Engineer: An aspartate sits on a strand beside a helix, its negative charge facing our nanobody. The target is a TusA-related sulfurtransferase from Rhodospirillales.

Target sequence: MNHDKPDQSQADYFLDITSDVCPMTYVRTRLLLEQMIPGQIAEIRLMGAEPLANVPIAVHDAGHEVLDLAPEPDSGADGPHRLTVRRGNSA

Starting nanobody, numbered sequentially along the chain: QVQLQESGGGLVQAGGSLRLSCAASEHISSIRILGWFRQAPGKEREFVAAIWVSIDTAYYADSVKGRFTISRDNAKRTQYLQMSSLKPEDTAVYYCAALVRRGFLSRPEDADYWGQGTQVTVSS

Predicted starting complex, target first:
């Protein structure tokens, strides 16, 4: 009886950009979204004031849907966050 | 029952400044995004500015970038919109808005809660 699986987002793709700096944070995110099929979900792990201020807005302005942005469990405001995005139709 | 309460509206000359406040009821749990919209007579309500509560990161409509600044005082459950370099075209009723569910706040239909509005009038 193995019922201890964690709840998890239903993301089709995962990208960790916590080790990247501008402009690679958005560049890597954009490249991922461009290879996705419209309607697919990406979960992006990011950290730091600059990516948090710029990546969600840039993704939204590019025509994708920002579904959520939240700190990871047990992380402080300065720790990693999860950005959830649905690939839009415009690309 | 008032969920969001705006204050600070008024009459100001072009080029002037004004600070709006919005206090959120303690009964609104788990606010993710706080924001401002505005509506001029005969126009649709339009996005102005918003801030992600968890990370204090703001985003703005193009028409107000560089002139308006949004901020928060978490201890008072209050957000502020500092408006500078005001133009007559900024004249509108300004509404505080909150999003408590997953999503992004950029259109009126995105908001879960609204304030009653505060009038800002910018004379030339």
């Amino acid at each position: 009886m193995n019922h201890d699986k964690p709840d998890q987002s239903q993301a089709d793709y995962f990208l960790d950009i916590t080790s990247d700096v501008c402009p690679m944070t958005y560049v890597r995110t954009r490249l991922l979204l461009e290879q996705m099929i419209p309607g697919q979900i990406a979960e992006i792990r990011l950290m730091g004031a600059e990516p948090l201020a710029n990546v969600p807005i840039a993704v939204h302005d590019a025509g994708h849907e920002v579904l959520d942005l939240a700190p990871e469990p047990d992380s402080g405001a300065d720790g990693p966050h999860r950005l959830t995005v649905r690939r839009g139709n415009s690309a | 029952q008032v969920q969001l309460q705006e204050s600070g509206g008024g009459l100001v000359q072009a080029g002037g400044s004004l600070r709006l406040s919005c206090a959120a009821s303690e009964h609104i749990s788990s606010i993710r995004i706080l924001g401002w919209f505005r509506q001029a007579p005969g126009k649709e309500r339009e996005f102005v500015a918003a801030i992600w509560v968890s990370i204090d990161t703001a985003y703005y409509a193009d028409s107000v970038k560089g002139r308006f600044t949004i901020s928060r005082d978490n201890a008072k459950r209050t957000q502020y919109l500092q408006m500078s370099s005001l133009k007559p075209e900024d004249t509108a009723v300004y509404y505080c808005a909150a999003l408590v569910r997953r999503g992004f706040l950029s259109r009126p239909e995105d908001a879960d809660y609204w304030g009653q509005g505060t009038q800002v009038t910018v004379s030339s």

What meets that aspartate?

Analyst: The binder's Arg32, in CDR1, forms a salt bridge with it, target Asp68. CDR2 and CDR3 reach both the strand and the helix. Every structure and outcome here is predicted, and none is measured.

Engineer: The first step mutates binder Ile55 to Ser, in CDR2, where it packs against target Leu52, Leu69 and His81. What happens?

Analyst: The variant is a better predicted binder and becomes the running best. Ser55 only grazes target Leu69, Pro71 and His81. Binder Thr57 gains Leu69, while binder Arg102 loses its packing on Asp68. A smaller side chain may let CDR2 settle more comfortably.

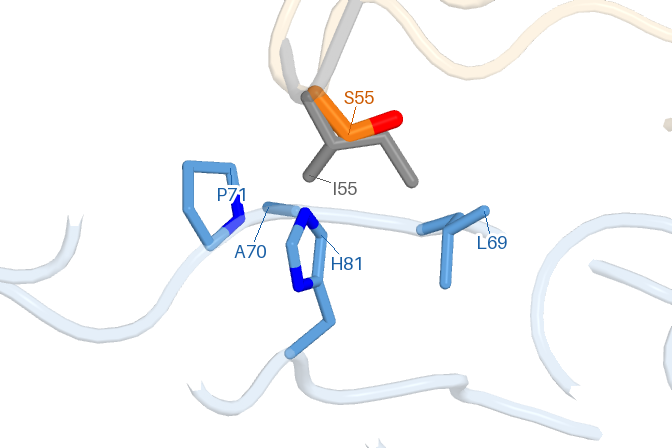
Ile55 to Ser near target Leu69, Pro71 and His81, with the old side chain gray (overlaid on the new pose), the new one orange and target residues blue. Only one of the repeated predictions is pictured each time, with dashes for its possible hydrogen bonds; the discussion ignores those that don't recur across predictions.

Engineer: What about Arg32 to Trp, Ser54 to Gly and Ser55 to Asn? Arg32 pairs with target Asp68, Ser54 hydrogen-bonds to the target's Leu69 backbone, and Ser55 makes those light contacts.

Analyst: That is a far poorer predicted binder, with no reliable placement on the target. Losing the charge pair is a plausible cause, but the three mutations can't be separated.

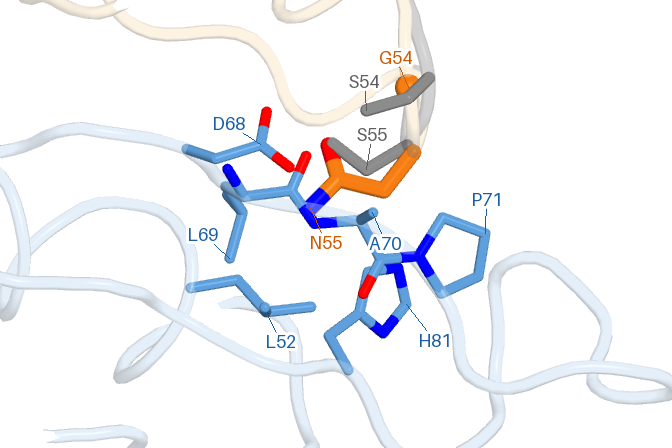
Ser55 to Asn and Ser54 to Gly, overlaid on the earlier pose near target Leu69, Ala70 and His81.

Engineer: And Ser55 to Val with two CDR3 mutations, Arg102 to His and Phe104 to Asn? Ser55 still skims the target, Arg102 brushes its Leu67 and Thr84, and Phe104 packs against its Pro56, Ile57, His60 and Val66.

Analyst: Again we get a far poorer predicted binder that cannot be docked with confidence. Polar asparagine may suit that largely nonpolar patch badly, though the other mutations could contribute.

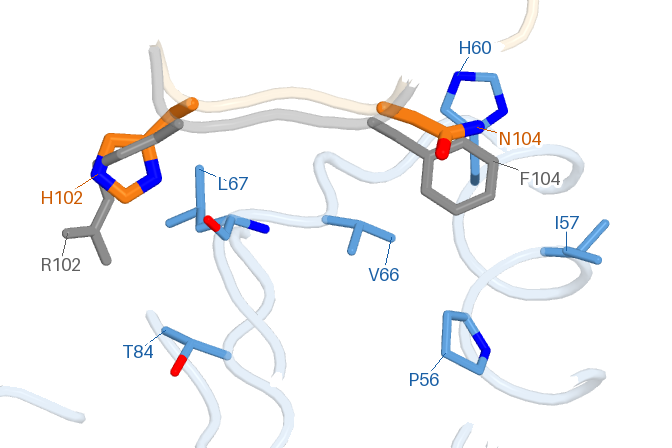
Phe104 to Asn and Arg102 to His, overlaid on the earlier pose near target His60, Val66 and Leu67.

Engineer: Suppose only Arg102 changes, to Gln, from its light contact with target Leu67 and Thr84.

Analyst: Predicted binding is about the same, and the running best stays. Gln102 grazes target Leu67 and Asp68, so the charge here seems to add little in this pose.

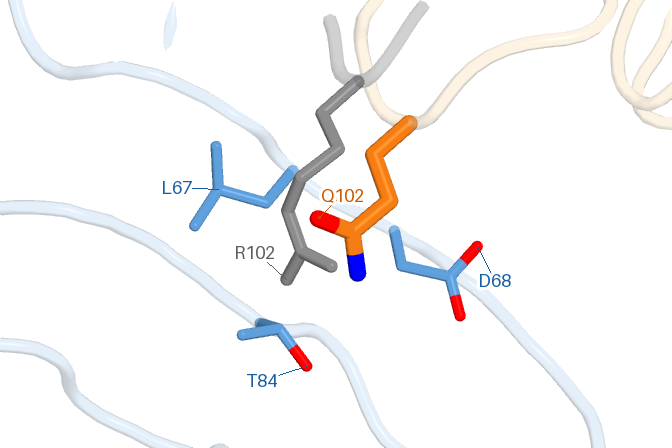
Arg102 to Gln beside target Leu67, Asp68 and Thr84.

Engineer: How does Gly103 to Leu fare? This CDR3 glycine lies lightly against target Val66 and Leu67.

Analyst: It makes a far poorer predicted binder, with no dependable pose. Glycine allows close approach and unusual backbone angles, and the loop may need either.

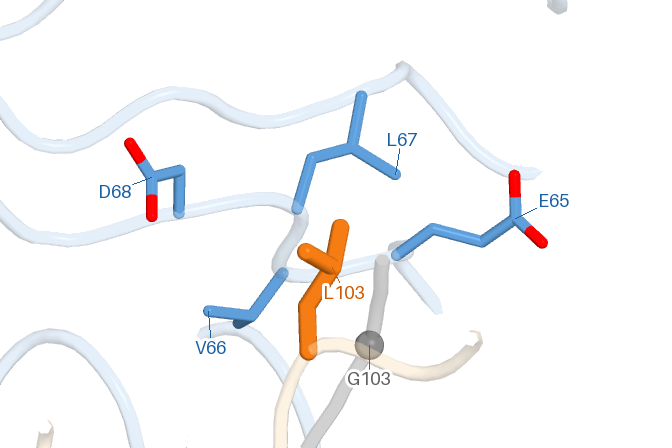
Gly103 to Leu, overlaid on the earlier pose near target Val66 and Leu67.

Engineer: Further along CDR3, Ser106 now only skims target His60. What does Ser106 to Leu do?

Analyst: It gives a better predicted binder, which we carry forward. Leu106 packs against His60, although binder Thr57 loses target Leu69. The longer nonpolar side chain probably covers the histidine ring more fully.

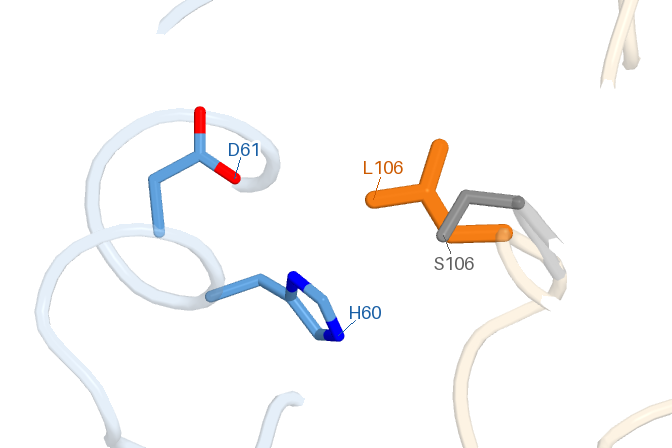
Ser106 to Leu beside target His60 and Asp61.

Engineer: And Gly103 to Trp? In the running best, the glycine makes a backbone-to-backbone hydrogen bond with target Leu67.

Analyst: The result is a far poorer predicted binder whose position is uncertain. As with leucine, a bulky side chain likely keeps the two backbones apart.

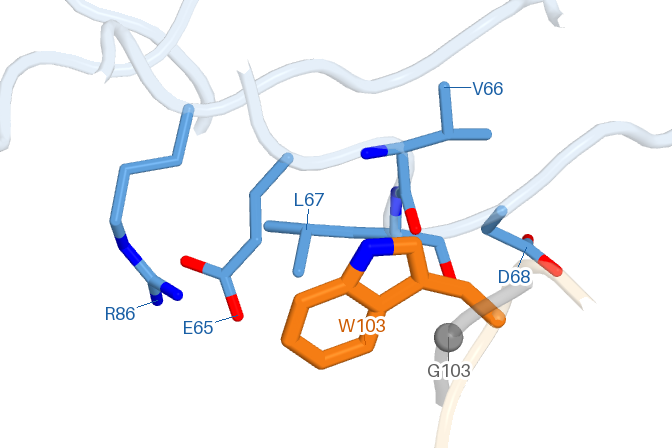
Gly103 to Trp, overlaid on the earlier pose near target Glu65, Val66 and Leu67.

Engineer: What if Arg32, the partner of target Asp68, goes to Tyr?

Analyst: This is a far poorer predicted binder, and no trustworthy pose emerges. Tyrosine can donate a hydrogen bond but has no positive charge, which suggests the salt bridge anchors the complex.

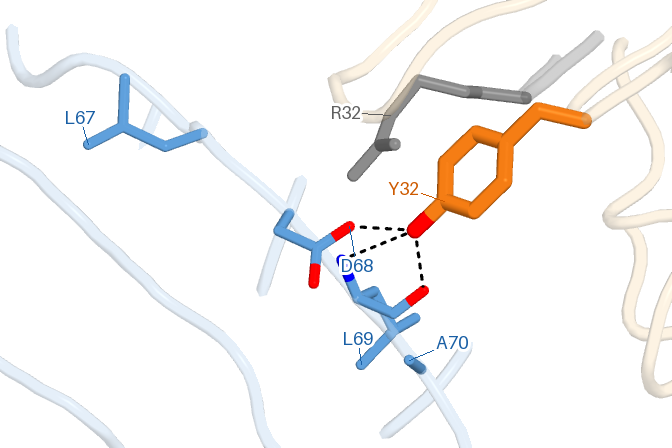
Arg32 to Tyr near target Asp68 and Leu69.

Engineer: Take Ala58 to Phe, Phe104 to Trp and Leu106 to His. Ala58, in CDR2, grazes target Ala53, Phe104 covers the patch from target Pro56 to Val66, and Leu106 rests on target His60.

Analyst: Together they yield a far poorer predicted binder. Phe58 finds no lasting contact, Trp104 adds target Leu69, and His106 packs on target Ile57 and hydrogen-bonds to Asp61. But Arg32 trades its salt bridge for a hydrogen bond to the target's Leu67 backbone, and binder Ser55 and Thr57 lose target His81 and Leu52. The new contacts apparently don't repay those losses.

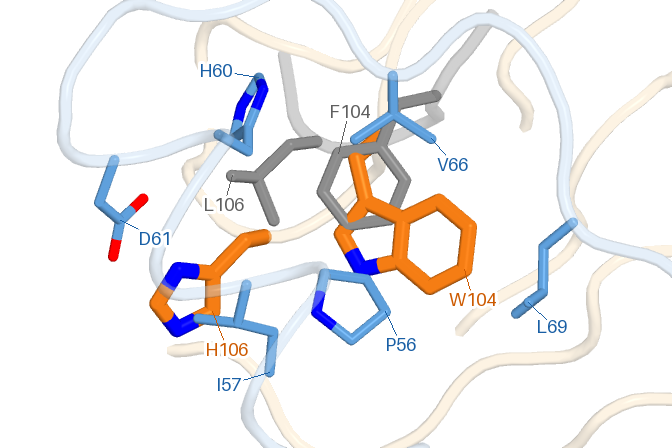
Phe104 to Trp and Leu106 to His near target Ile57, His60, Asp61 and Val66.

Engineer: How about Ser55 to Gly, Thr57 to Ile and Leu106 to Gly? Ser55 now packs on target His81, Thr57 on target Leu52 and Ala53, and Leu106 on target His60.

Analyst: A better predicted binder results, and it becomes the running best. Binder Ile57 packs on target Leu52 and Leu69. Gly55 brushes target Pro71, Ala77 and His81, and Gly106 hardly reaches His60. Isoleucine between two leucines is a good hydrophobic match, but its share of the gain isn't isolated.

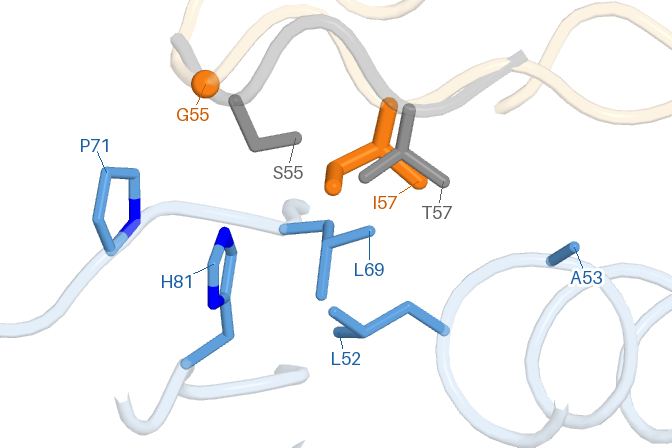
Thr57 to Ile and Ser55 to Gly near target Leu52, Leu69 and His81.

Engineer: Consider Arg102 to Ile, Gly103 to Leu and Gly106 to Ser. Arg102 packs on target Leu67, Gly103 bonds to that residue's backbone, and Gly106 skims target His60.

Analyst: That makes a far poorer predicted binder, without a credible pose. Leu103 was damaging alone, so it is the likeliest cause.

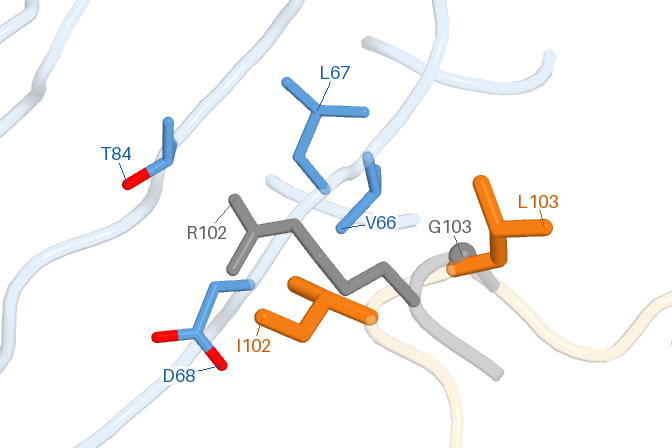
Arg102 to Ile and Gly103 to Leu near target Val66, Leu67 and Asp68.

Engineer: What about Ile33 to Met, Gly106 to Leu and Pro108 to Ser? Ile33 in CDR1 and Pro108 in CDR3 have no steady target contact, and Gly106 just reaches target His60.

Analyst: We get a better predicted binder and keep all three. Leu106 packs on target Ile57 and His60, and binder Tyr59 gains target Pro56 and a hydrogen bond to the Leu52 backbone. Met33 and Ser108 stay off the interface. Leucine's earlier benefit makes it the likely contributor, though indirect effects of the others remain possible.

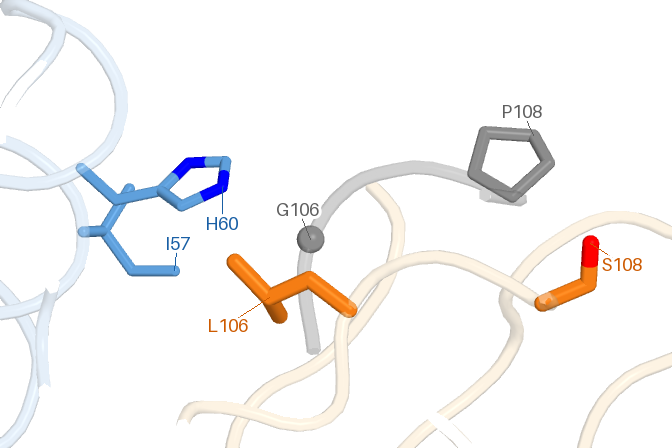
Gly106 to Leu and Pro108 to Ser, with target Ile57 and His60.

Engineer: And Phe104 to Ile alone? The ring still touches target Pro56, Ile57, His60 and Val66.

Analyst: It is a poorer predicted binder. Ile104 keeps only His60 and Val66, and binder Ser54 loses target Ala70. In this pose, isoleucine seems too short to span the patch.

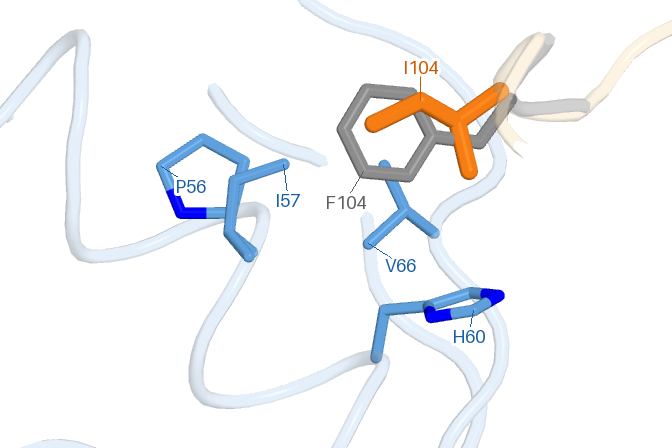
Phe104 to Ile beside target Pro56, Ile57, His60 and Val66.

Engineer: Now take binder Gly55 to Leu, Ile57 to Val and Gly103 to Tyr. Gly55 grazes target Pro71, Ala77 and His81, Ile57 packs on target Leu52 and Leu69, and Gly103 bonds to target Leu67.

Analyst: The outcome is a far poorer predicted binder with no settled pose. Bulk at 103 could explain it alone, so we learn little about the CDR2 mutations.

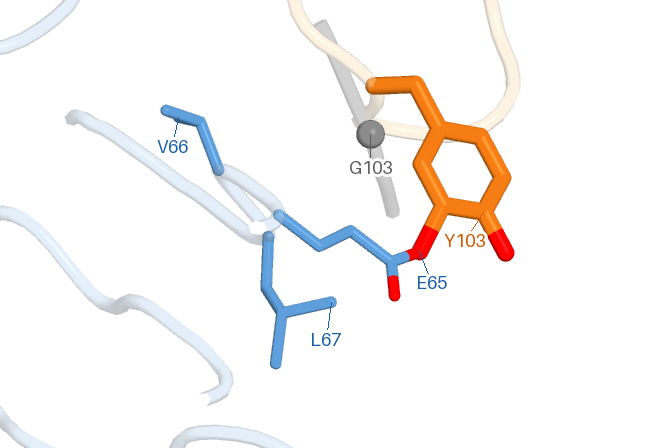
Gly103 to Tyr near target Glu65, Val66 and Leu67.

Engineer: What happens with Arg32 to His, at the salt bridge with target Asp68?

Analyst: Histidine gives a far poorer predicted binder. It only brushes target Asp68 and Leu69, and binder Arg102 loses target Leu67. Shorter and mostly neutral, it probably lacks both the reach and the charge.

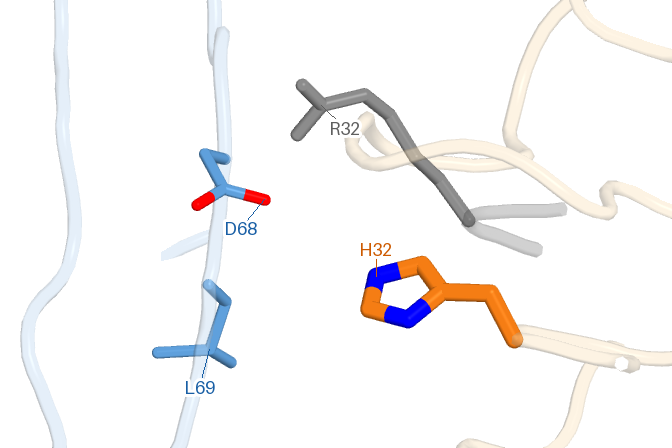
Arg32 to His beside target Asp68 and Leu69.

Engineer: And Trp52 to Tyr with Phe104 to Ala? Trp52, in CDR2, packs on target Asp68 and Leu69, while Phe104 spans its usual patch.

Analyst: The pair makes a better predicted binder and takes over as the running best. The pose shifts. Tyr52 packs on target Leu69, Ala70 and His81, hydrogen-bonding to His81 and the Ala70 backbone, while Ala104 touches only Val66. Binder Ile57 trades target Leu69 for Ala53, and binder Tyr59 picks up Leu69. Since isoleucine at 104 hurt, alanine may work only with Tyr52 in the shifted pose, but neither mutation is tested alone.

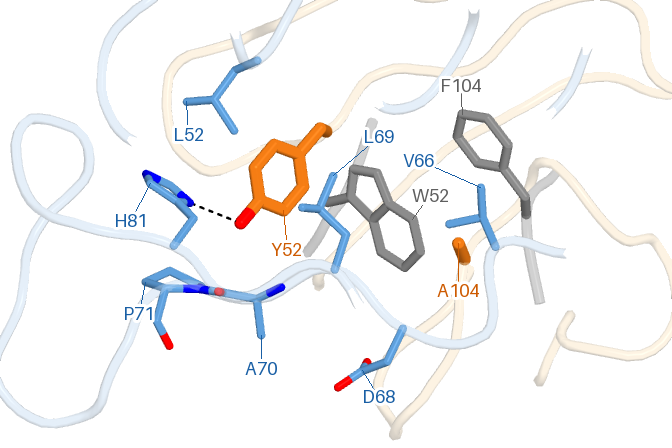
Trp52 to Tyr and Phe104 to Ala near target Val66, Leu69, Ala70 and His81.

Engineer: Which design is best overall?

Analyst: That one, a far better predicted binder than the start, with a confidently modelled interface. It carries Met33, Tyr52, Gly55, Ile57, Ala104, Leu106 and Ser108.

Final sequence: QVQLQESGGGLVQAGGSLRLSCAASEHISSIRMLGWFRQAPGKEREFVAAIYVSGDIAYYADSVKGRFTISRDNAKRTQYLQMSSLKPEDTAVYYCAALVRRGALLRSEDADYWGQGTQVTVSS

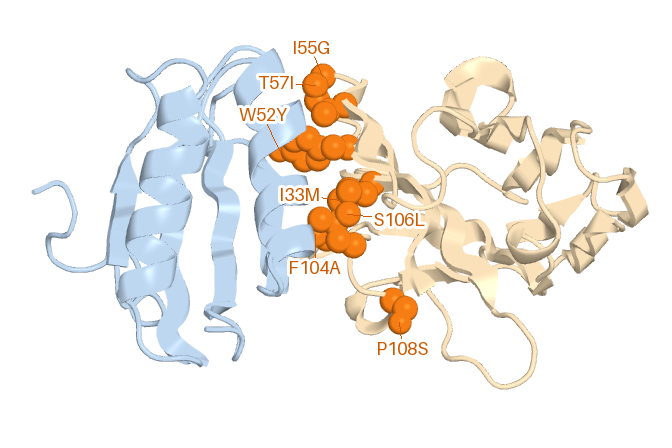
The final complex, with the target pale blue, the binder pale orange and side chains that differ from the start as orange spheres.

Engineer: So what does this target want from a binder?

Analyst: The predictions favor arginine at binder position 32 against target Asp68, which Arg102 also pairs with in the final pose. They favor glycine at 103, whose backbone bonds to the target strand, now at Asp68 and Leu69. Toward the helix, they favor a small residue at 55, Ile57 on target Ala49, Leu52 and Ala53, Tyr59 alongside, and Leu106 on target His60. Positions 52 and 104 are best treated as a pair, with tyrosine reaching target His81 and alanine on Val66.

Avoid replacing Arg32, adding bulk at 103, or trimming Phe104 to isoleucine on its own. Like charges also remain close: binder Asp62 near target Asp61, binder Glu109 near target Glu65, and binder Arg107 near target Arg86, though Arg107 also pairs with Glu65. Whether relieving them would improve predicted binding is untested.